The target is a BrnT family toxin from Burkholderiaceae, and the binder is a nanobody. Residues are numbered sequentially along each chain as shown, not by an antibody scheme.

Target sequence: MRISFDPGKDVANNVKHGISLAMAAEIDWSDVMARPDTRSDYRELREIGFGFIGDRLYCVVFTQRGETFHVISLRKANMREVQDYAASY

Starting nanobody, the first reference: EVQLVESGGGLVQAGGSLGLSCSASGLAVSSASTGWYRQAPGKQREFVARIFRRGTIIYADTVKGRFTISRDNAKNTVYLQMNSLKPEDTAVYYCSSRAGTGPLYWGQGTLVTVSS

Co-folded model of the target and the binder:
Amino acid sequence: MRISFDPGKDVANNVKHGISLAMAAEIDWSDVMARPDTRSDYRELREIGFGFIGDRLYCVVFTQRGETFHVISLRKANMREVQDYAASY
Amino acid sequence: EVQLVESGGGLVQAGGSLGLSCSASGLAVSSASTGWYRQAPGKQREFVARIFRRGTIIYADTVKGRFTISRDNAKNTVYLQMNSLKPEDTAVYYCSSRAGTGPLYWGQGTLVTVSS
């Protein structure tokens, strides 16, 4: 499984969240719970997923391109999202 | 065949303690995410606690500081220690477990009654 991202999006993500999109490679993707991202009319199906890096839960927005996950954004999950993830897992 | 069997439920006075067990067969708790849920009469089932495959633990706010989830991989069992019990904790308690993205399994439930 491979990770890719747009360098411009990486810069933007780091400015907004203090996190490089390259960090998505550290996610335990085998445990990621994801759903379709319906917040906007995207040309390509985007997914919102939750997964751990170590003991911390992260929210990753990505699209699947073959065997590659193309990462669009990455941030830490907030407390409500952590509770919801644990409750719905 | 996967089976989850809860035990340890019973009647306890408010302020007391009770320990629940969830014994698994056909599924290794070391490779699974196992959670506890409860359902009081006339209410929707609510989340209590979860221990994830890698050992991360998350509690519902209503039980944090009073309940402790733990896992014994050698016995293939997940525990819920309940302290400082309140009448509001009265419910049927269910364990639930899933390995990776596999099917979600449920136990039969064990009744906990907390009297005032």

Every structure and outcome below was computed by a model; no assay measured any of it.

## Trial 1: Thr56 to Leu

The first mutation was Thr56 to Leu, in the binder's CDR2. Thr56 lay against the target's Phe52 and hydrogen-bonded to the target's Asp55.

Change: Thr56 to Leu. Predicted effect on the binder's hold on the target: much looser. The reference stayed as it was. The model no longer placed the binder with confidence, so there are no new contacts to read. A likely reason is that Leu, though able to sit against Phe52, has no polar group to replace the hydrogen bond to Asp55.

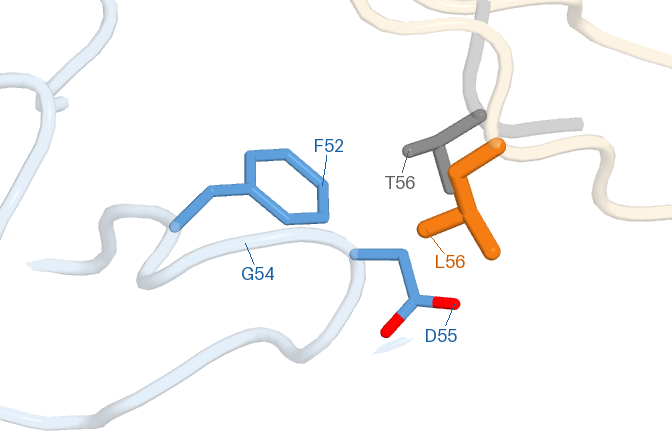
Close-up of Thr56 to Leu, with the old side chain in gray, the new one in orange, and the target's Phe52, Gly54 and Asp55 in blue. Dashes in these pictures mark polar contacts in a single prediction; some don't hold up in repeat predictions, and the text doesn't count them.

## Trial 2: Phe52 to Val

Next came the binder's own Phe52, also in CDR2, changed to Val. This Phe was in contact with four target residues: Phe52, Tyr85, Ala86 and Tyr89.

As far as binding the target goes, Phe52 to Val was predicted to be severely detrimental, and the reference was kept. Again the modelled pose was too uncertain to yield contacts. Val is smaller and has no aromatic ring, so it probably could not cover the same largely aromatic patch.

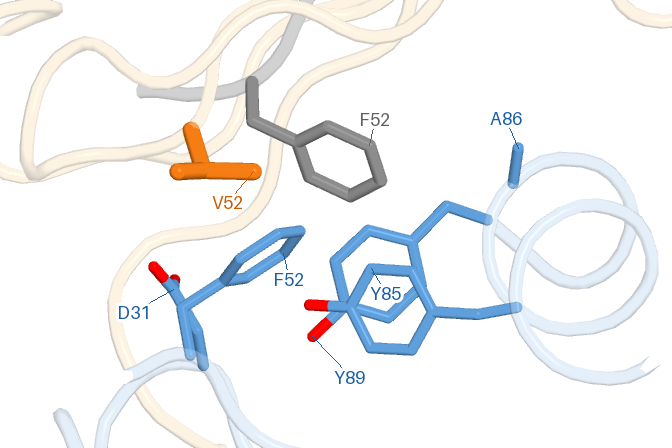
Close-up of Phe52 to Val, with the target's Asp31, Phe52, Tyr85, Ala86 and Tyr89.

## Trial 3: Phe52 to Tyr

The same binder residue was then changed to Tyr, which keeps the ring and adds a hydroxyl group. The contacts at stake were the same four: the target's Phe52, Tyr85, Ala86 and Tyr89.

Swap in Tyr for Phe52 and the binder was expected to end up a much weaker one. The reference did not change. No trustworthy placement came out, so the new contacts are unknown. The added hydroxyl is the only difference, which suggests that this spot tolerates extra polarity or bulk poorly.

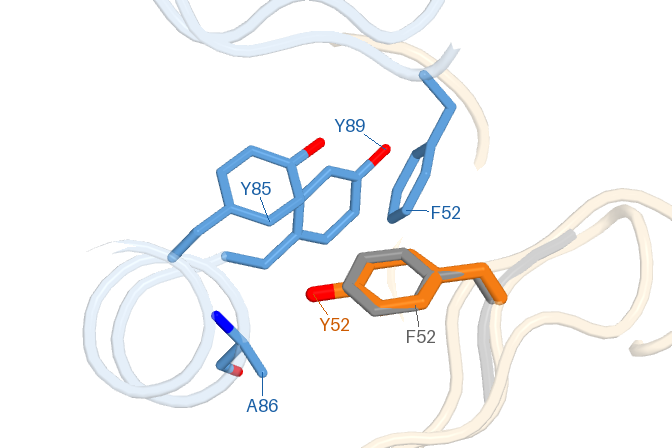
Close-up of Phe52 to Tyr, with the variant laid onto the earlier design's pose and the target's Phe52, Tyr85, Ala86 and Tyr89 drawn.

## Trial 4: Thr56 to Gln

This trial returned to Thr56, which touched the target's Phe52 and hydrogen-bonded to Asp55, and changed it to Gln: longer than Thr, still polar and uncharged.

Introduced into this binder, Thr56 to Gln was a predicted improvement for binding, and the mutant became the new reference. Gln56 kept the contact with the target's Phe52, while its side chain hydrogen-bonded to the backbone of Gly54 instead of to Asp55. The extra length probably helped it reach that backbone while staying against Phe52.

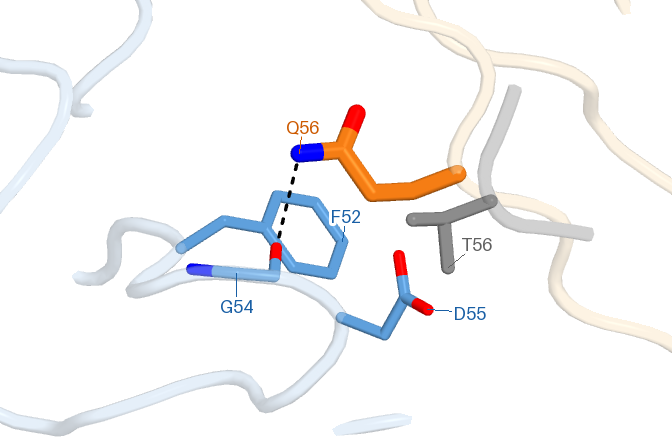
Close-up of Thr56 to Gln, with the target's Phe52, Gly54 and Asp55.

## Trial 5: Arg50 to Leu

With Gln56 in place, Arg50 in CDR2 was changed to Leu. The Arg side chain hydrogen-bonded to the backbone of the target's Ala86 and also rested against Ala86 and Tyr89.

With Arg50 to Leu, binding came out far weaker than for the reference in the prediction, so the mutation was dropped. The model gave no reliable pose. Leu could still offer a greasy surface but cannot form the hydrogen bond to Ala86, and that is the likeliest loss.

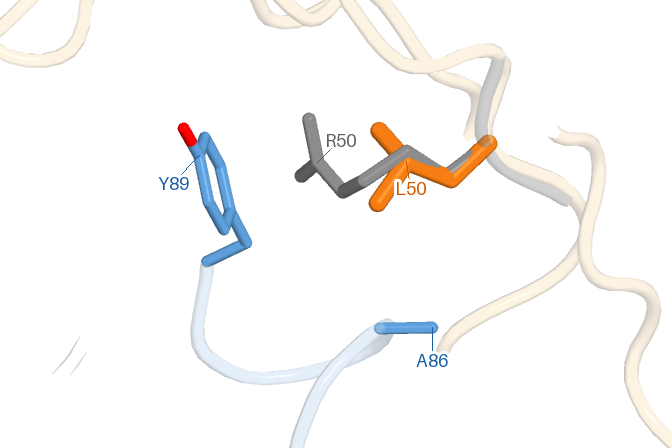
Close-up of Arg50 to Leu, with the variant laid onto the earlier design's pose and the target's Ala86 and Tyr89 drawn.

## Trial 6: Arg54 to Asn

Arg54, another CDR2 residue, was changed to Asn. The Arg formed a salt bridge with the target's Asp28 and lay against it.

Arg54 to Asn appeared highly detrimental to predicted binding, and the reference carried on without it. The binder's position became too uncertain to list contacts. Asn is shorter and uncharged, so it cannot make a salt bridge with Asp28; that probably matters here.

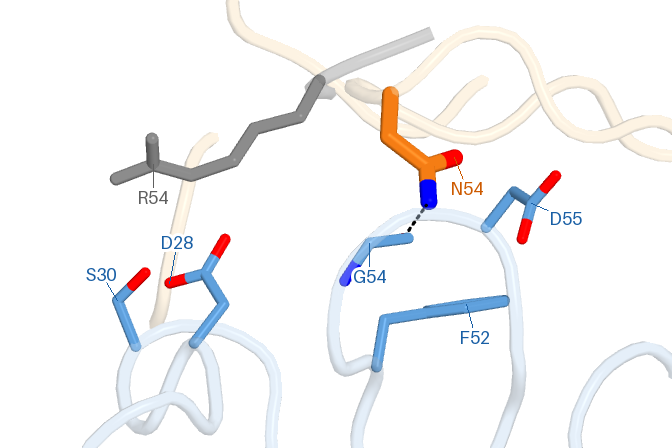
Close-up of Arg54 to Asn, with the target's Asp28, Ser30, Phe52, Gly54 and Asp55.

## Trial 7: Gln56 to Arg

The new Gln56 was itself changed, this time to Arg. Gln56 touched the target's Phe52 and hydrogen-bonded to the backbone of Gly54.

Change: Gln56 to Arg. Predicted effect on the binder's hold on the target: much looser. Gln56 stayed in the reference. No dependable pose emerged. Arg is long and polar, and its positive charge might have been expected to suit nearby Asp55, so the known contacts do not explain this result.

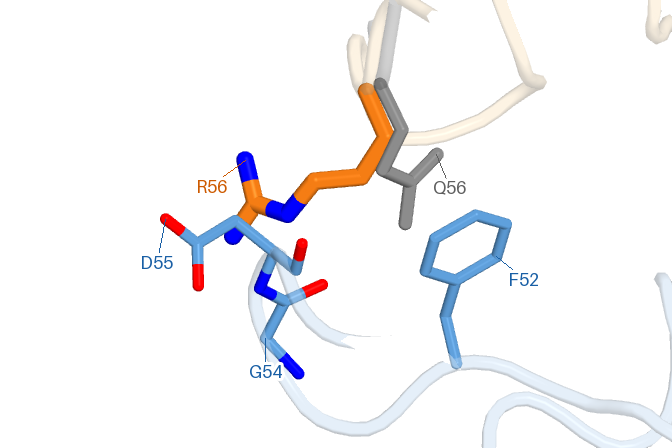
Close-up of Gln56 to Arg, with the target's Phe52, Gly54 and Asp55.

## Trial 8: Gly100 to Glu

Gly100, in CDR3, was changed to Glu. The Gly had no steady contact with the target in the reference.

As far as binding the target goes, Gly100 to Glu was predicted to be neutral, and the reference was left alone. Glu100 made only a marginal contact with the target's Ser30, while the binder's Arg98 lost its contact with the target's Tyr89. The small gain and the loss may have roughly offset each other.

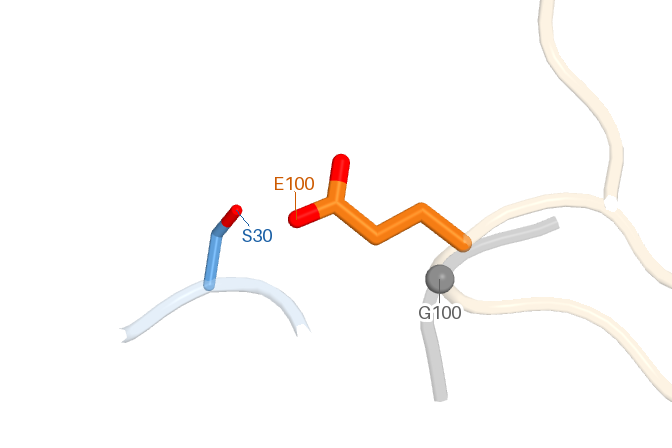
Close-up of Gly100 to Glu, with the target's Ser30.

## Trial 9: Ile58 to Ala

Ile58, in CDR2, was changed to Ala. The Ile sat against the target's Phe52, Val82 and Ala86, all nonpolar.

Swap in Ala for Ile58 and the binder was predicted to end up far weaker. Ile58 stayed. The model could not settle on a pose. Ala is nonpolar too, but much smaller, so it probably left too little surface against those neighbors.

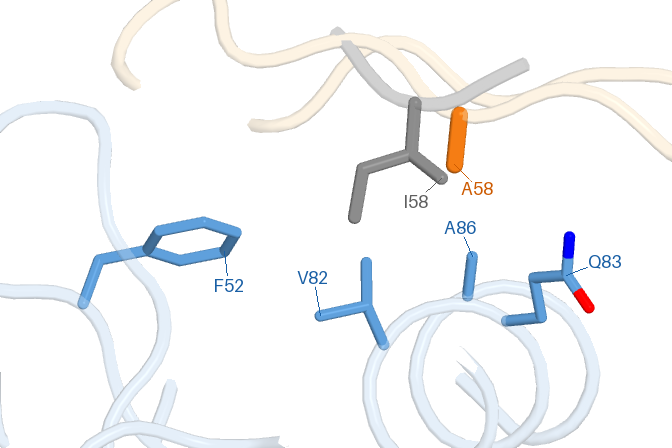
Close-up of Ile58 to Ala, with the target's Phe52, Val82, Gln83 and Ala86.

## Trial 10: Ile58 to Val

The same residue was changed to Val, only slightly smaller than Ile. The contacts in question were again the target's Phe52, Val82 and Ala86.

Introduced into this binder, Ile58 to Val was an improvement for binding, according to the prediction, and it joined Gln56 in the reference. Val58 kept Val82 and Ala86 but gave up Phe52. Elsewhere, the backbone of the binder's Gly100 gained a hydrogen bond to the target's Tyr89. That new bond may account for the gain, though why a change at 58 would bring it about is unclear.

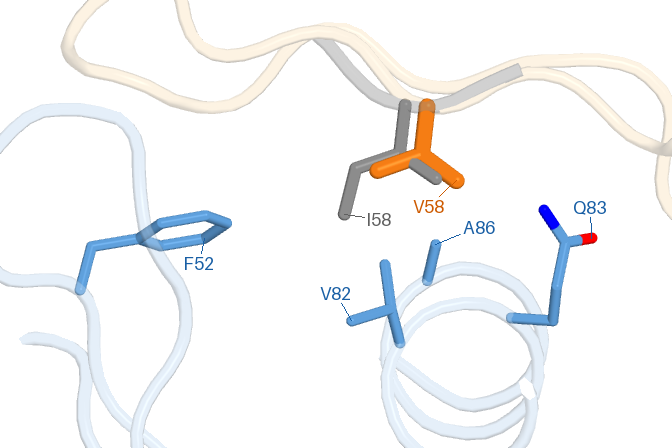
Close-up of Ile58 to Val, with the target's Phe52, Val82, Gln83 and Ala86.

## Trial 11: Tyr59 to Gly

Tyr59, at the end of CDR2, was changed to Gly, which removes the whole side chain. Tyr59 met the target through its backbone, with a hydrogen bond to Gln83.

With Tyr59 to Gly, binding came out about equal to the reference in the prediction, and Tyr59 was retained. Gly59 made the same backbone hydrogen bond to Gln83. Since the contact never depended on the side chain, losing the ring probably cost little.

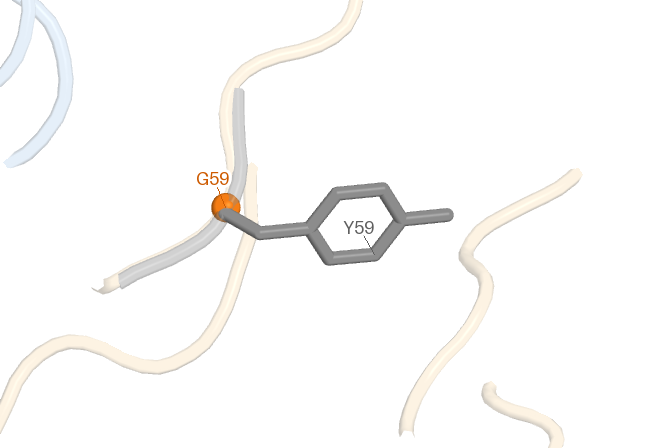
Close-up of Tyr59 to Gly, where no target residue is close enough to be drawn.

## Trial 12: Arg98 to Ile

Arg98, in CDR3, was changed to Ile. The Arg lay against the target's Met33 and Tyr89.

Arg98 to Ile appeared strongly detrimental to binding in the model, and Arg98 was kept. The pose was too doubtful to give contacts. Ile is shorter and uncharged, so reduced reach is one possible reason, but the contacts alone do not settle it.

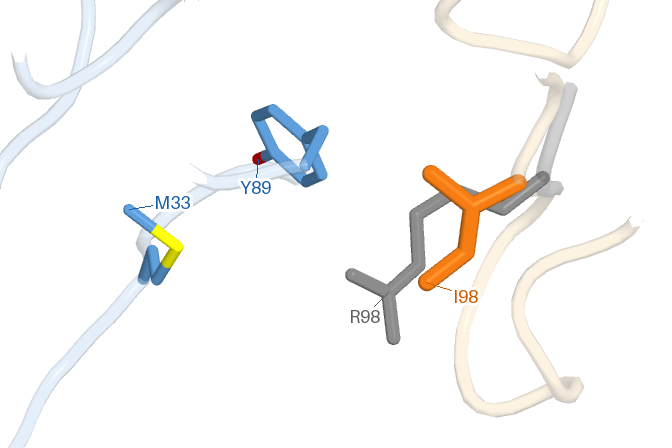
Close-up of Arg98 to Ile, with the target's Met33 and Tyr89.

## Trial 13: Arg54 to Pro

Arg54 came up again, now changed to Pro. In the reference it still touched the target's Asp28 and formed a salt bridge with it.

Change: Arg54 to Pro. Predicted effect on the binder's hold on the target: far looser. The reference was unchanged. This time there were contacts to read. Pro54 sat against the target's Phe52, and the binder's Val58 gained a contact with Gln83, but the salt bridge was gone, as was Gly100's backbone hydrogen bond to Tyr89. Pro has no charge to offer Asp28, and the new contacts apparently did not compensate.

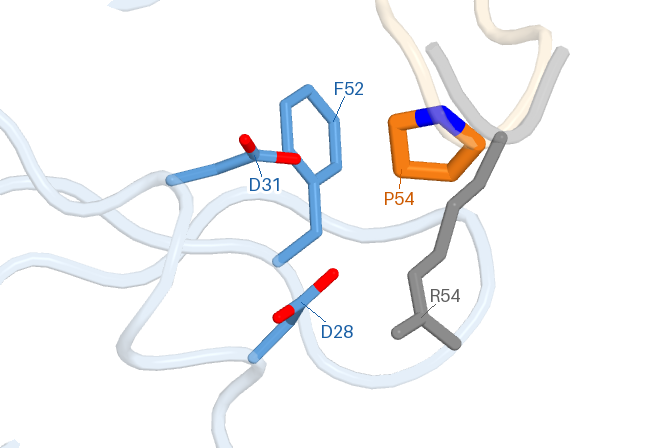
Close-up of Arg54 to Pro, with the target's Asp28, Asp31 and Phe52.

## Trial 14: Arg50 to Pro

Arg50 was changed to Pro. As before, the Arg side chain hydrogen-bonded to the backbone of the target's Ala86 and rested against Ala86 and Tyr89.

As far as binding the target goes, Arg50 to Pro was predicted to be heavily detrimental, so Arg50 remained. No pose could be trusted. Like Leu, Pro has no side-chain group able to make the hydrogen bond to Ala86, which fits the earlier result at this position.

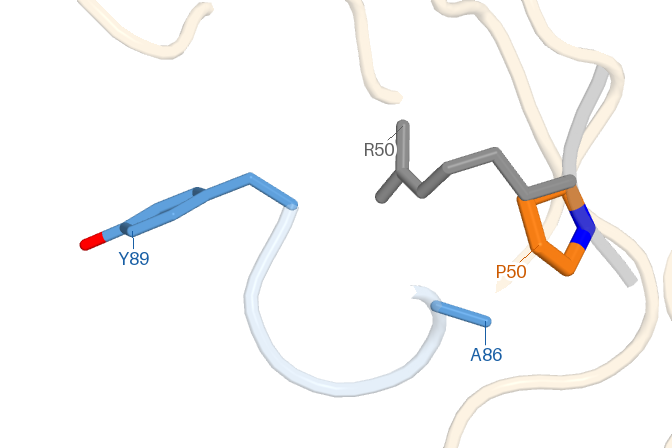
Close-up of Arg50 to Pro, with the target's Ala86 and Tyr89.

## Trial 15: Val58 to Asn

Val58 was changed to Asn, close in size but polar. The Val touched the target's Val82 and Ala86.

Swap in Asn for Val58 and the binder was expected to end up much weaker; the reference kept its Val. The modelled placement was not confident. A polar side chain probably fits poorly against two nonpolar residues.

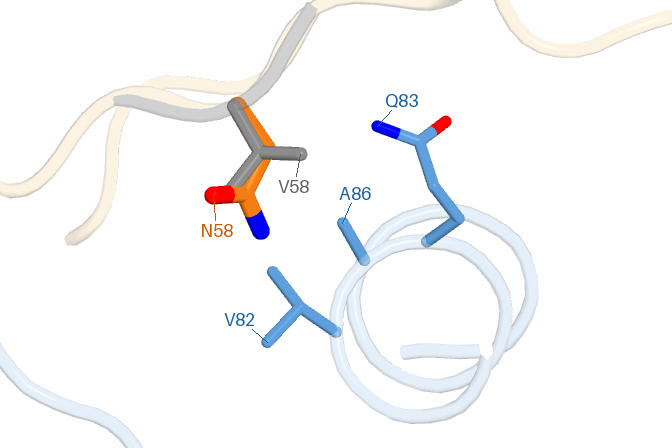
Close-up of Val58 to Asn, with the variant laid onto the earlier design's pose and the target's Val82, Gln83 and Ala86 drawn.

## Trial 16: Arg54 to Asn

The mutation from trial 6 was repeated, now with Val58 in the reference. Arg54 again had its contact and salt bridge with the target's Asp28.

Introduced into this binder, Arg54 to Asn was a large setback for predicted binding, and Arg54 stayed. Here the contacts could be read: the Asn54 side chain hydrogen-bonded to the backbone of the target's Gly54. Gln56 lost its own bond to that backbone, and Gly100 lost its backbone bond to Tyr89. The missing charge opposite Asp28 is again the likeliest reason.

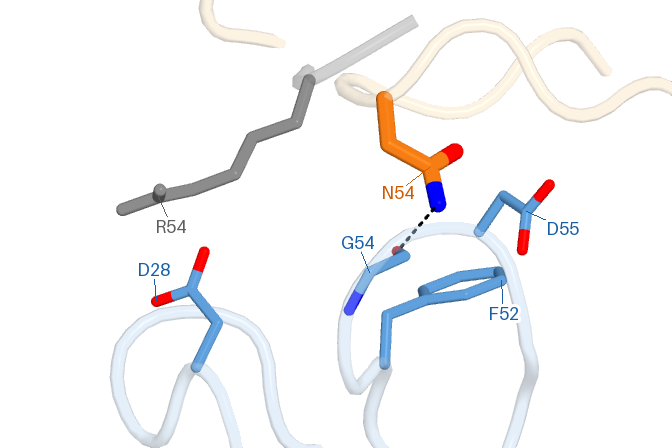
Close-up of Arg54 to Asn, with the target's Asp28, Phe52, Gly54 and Asp55.

## Trial 17: Pro103 to Glu

The last mutation was Pro103 to Glu, in CDR3. Pro103 had no steady contact with the target.

With Pro103 to Glu, binding came out stronger than for the reference in the prediction, and the mutation was carried forward. Glu103 made no steady contact with the target either, so the contacts do not explain the gain.

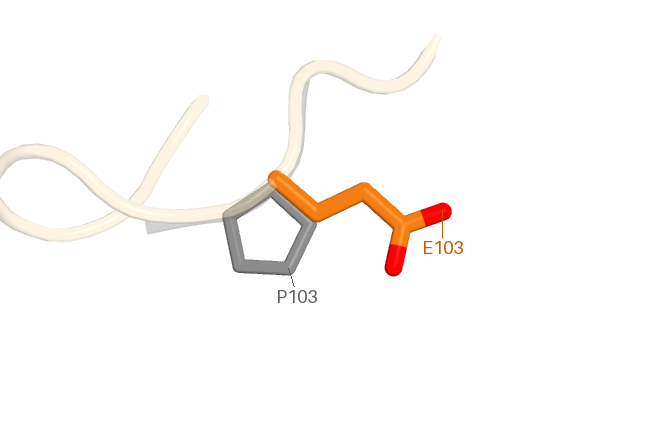
Close-up of Pro103 to Glu, where no target residue is close enough to be drawn.

## The final design

The overall best was the design from trial 17, the starting nanobody with Thr56 to Gln, Ile58 to Val and Pro103 to Glu. It was predicted to bind far better than the start, with a confidently modelled interface.

Final nanobody: EVQLVESGGGLVQAGGSLGLSCSASGLAVSSASTGWYRQAPGKQREFVARIFRRGQIVYADTVKGRFTISRDNAKNTVYLQMNSLKPEDTAVYYCSSRAGTGELYWGQGTLVTVSS

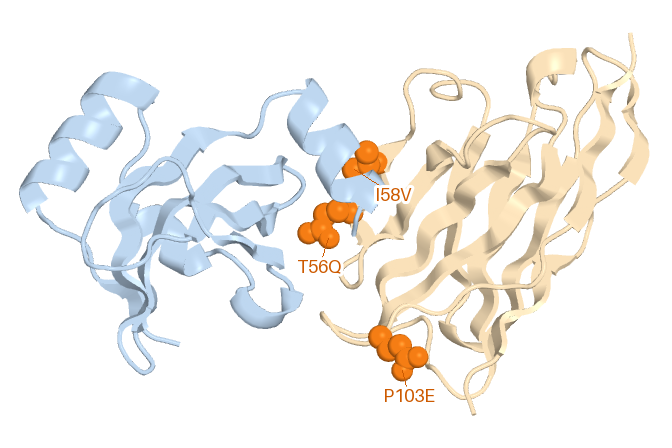
The whole final complex, with the target in pale blue, the binder in pale orange, and the side chains that differ from the start as orange spheres.

## What this target wants from a binder

The predictions favor a CDR2 that matches each part of this surface in kind. At binder position 52, they favor Phe against the target's Phe52, Tyr85, Ala86 and Tyr89; both a smaller side chain and a Tyr were costly. At 54, they favor Arg facing Asp28, since neither Asn nor Pro could stand in for its charge. At 50, they favor Arg, which reaches the backbone of Ala86; avoid nonpolar replacements such as Leu or Pro.

Position 58 calls for a mid-sized nonpolar side chain against Val82 and Ala86. Val was predicted to be better than Ile, while Ala was too small and Asn too polar. Position 56 favors Gln, which is polar, uncharged and long enough to combine Phe52 with the backbone of Gly54. Leu and Arg both did badly there, though the Arg result lacks a clear explanation.

In CDR3, keep Arg98 near Tyr89, bearing in mind that only Ile was tried in its place. Position 59 looks tolerant, because its contact comes from the backbone, and Gly100 to Glu changed little. Glu at 103 is favored by the prediction alone, with no contact to support a wider rule.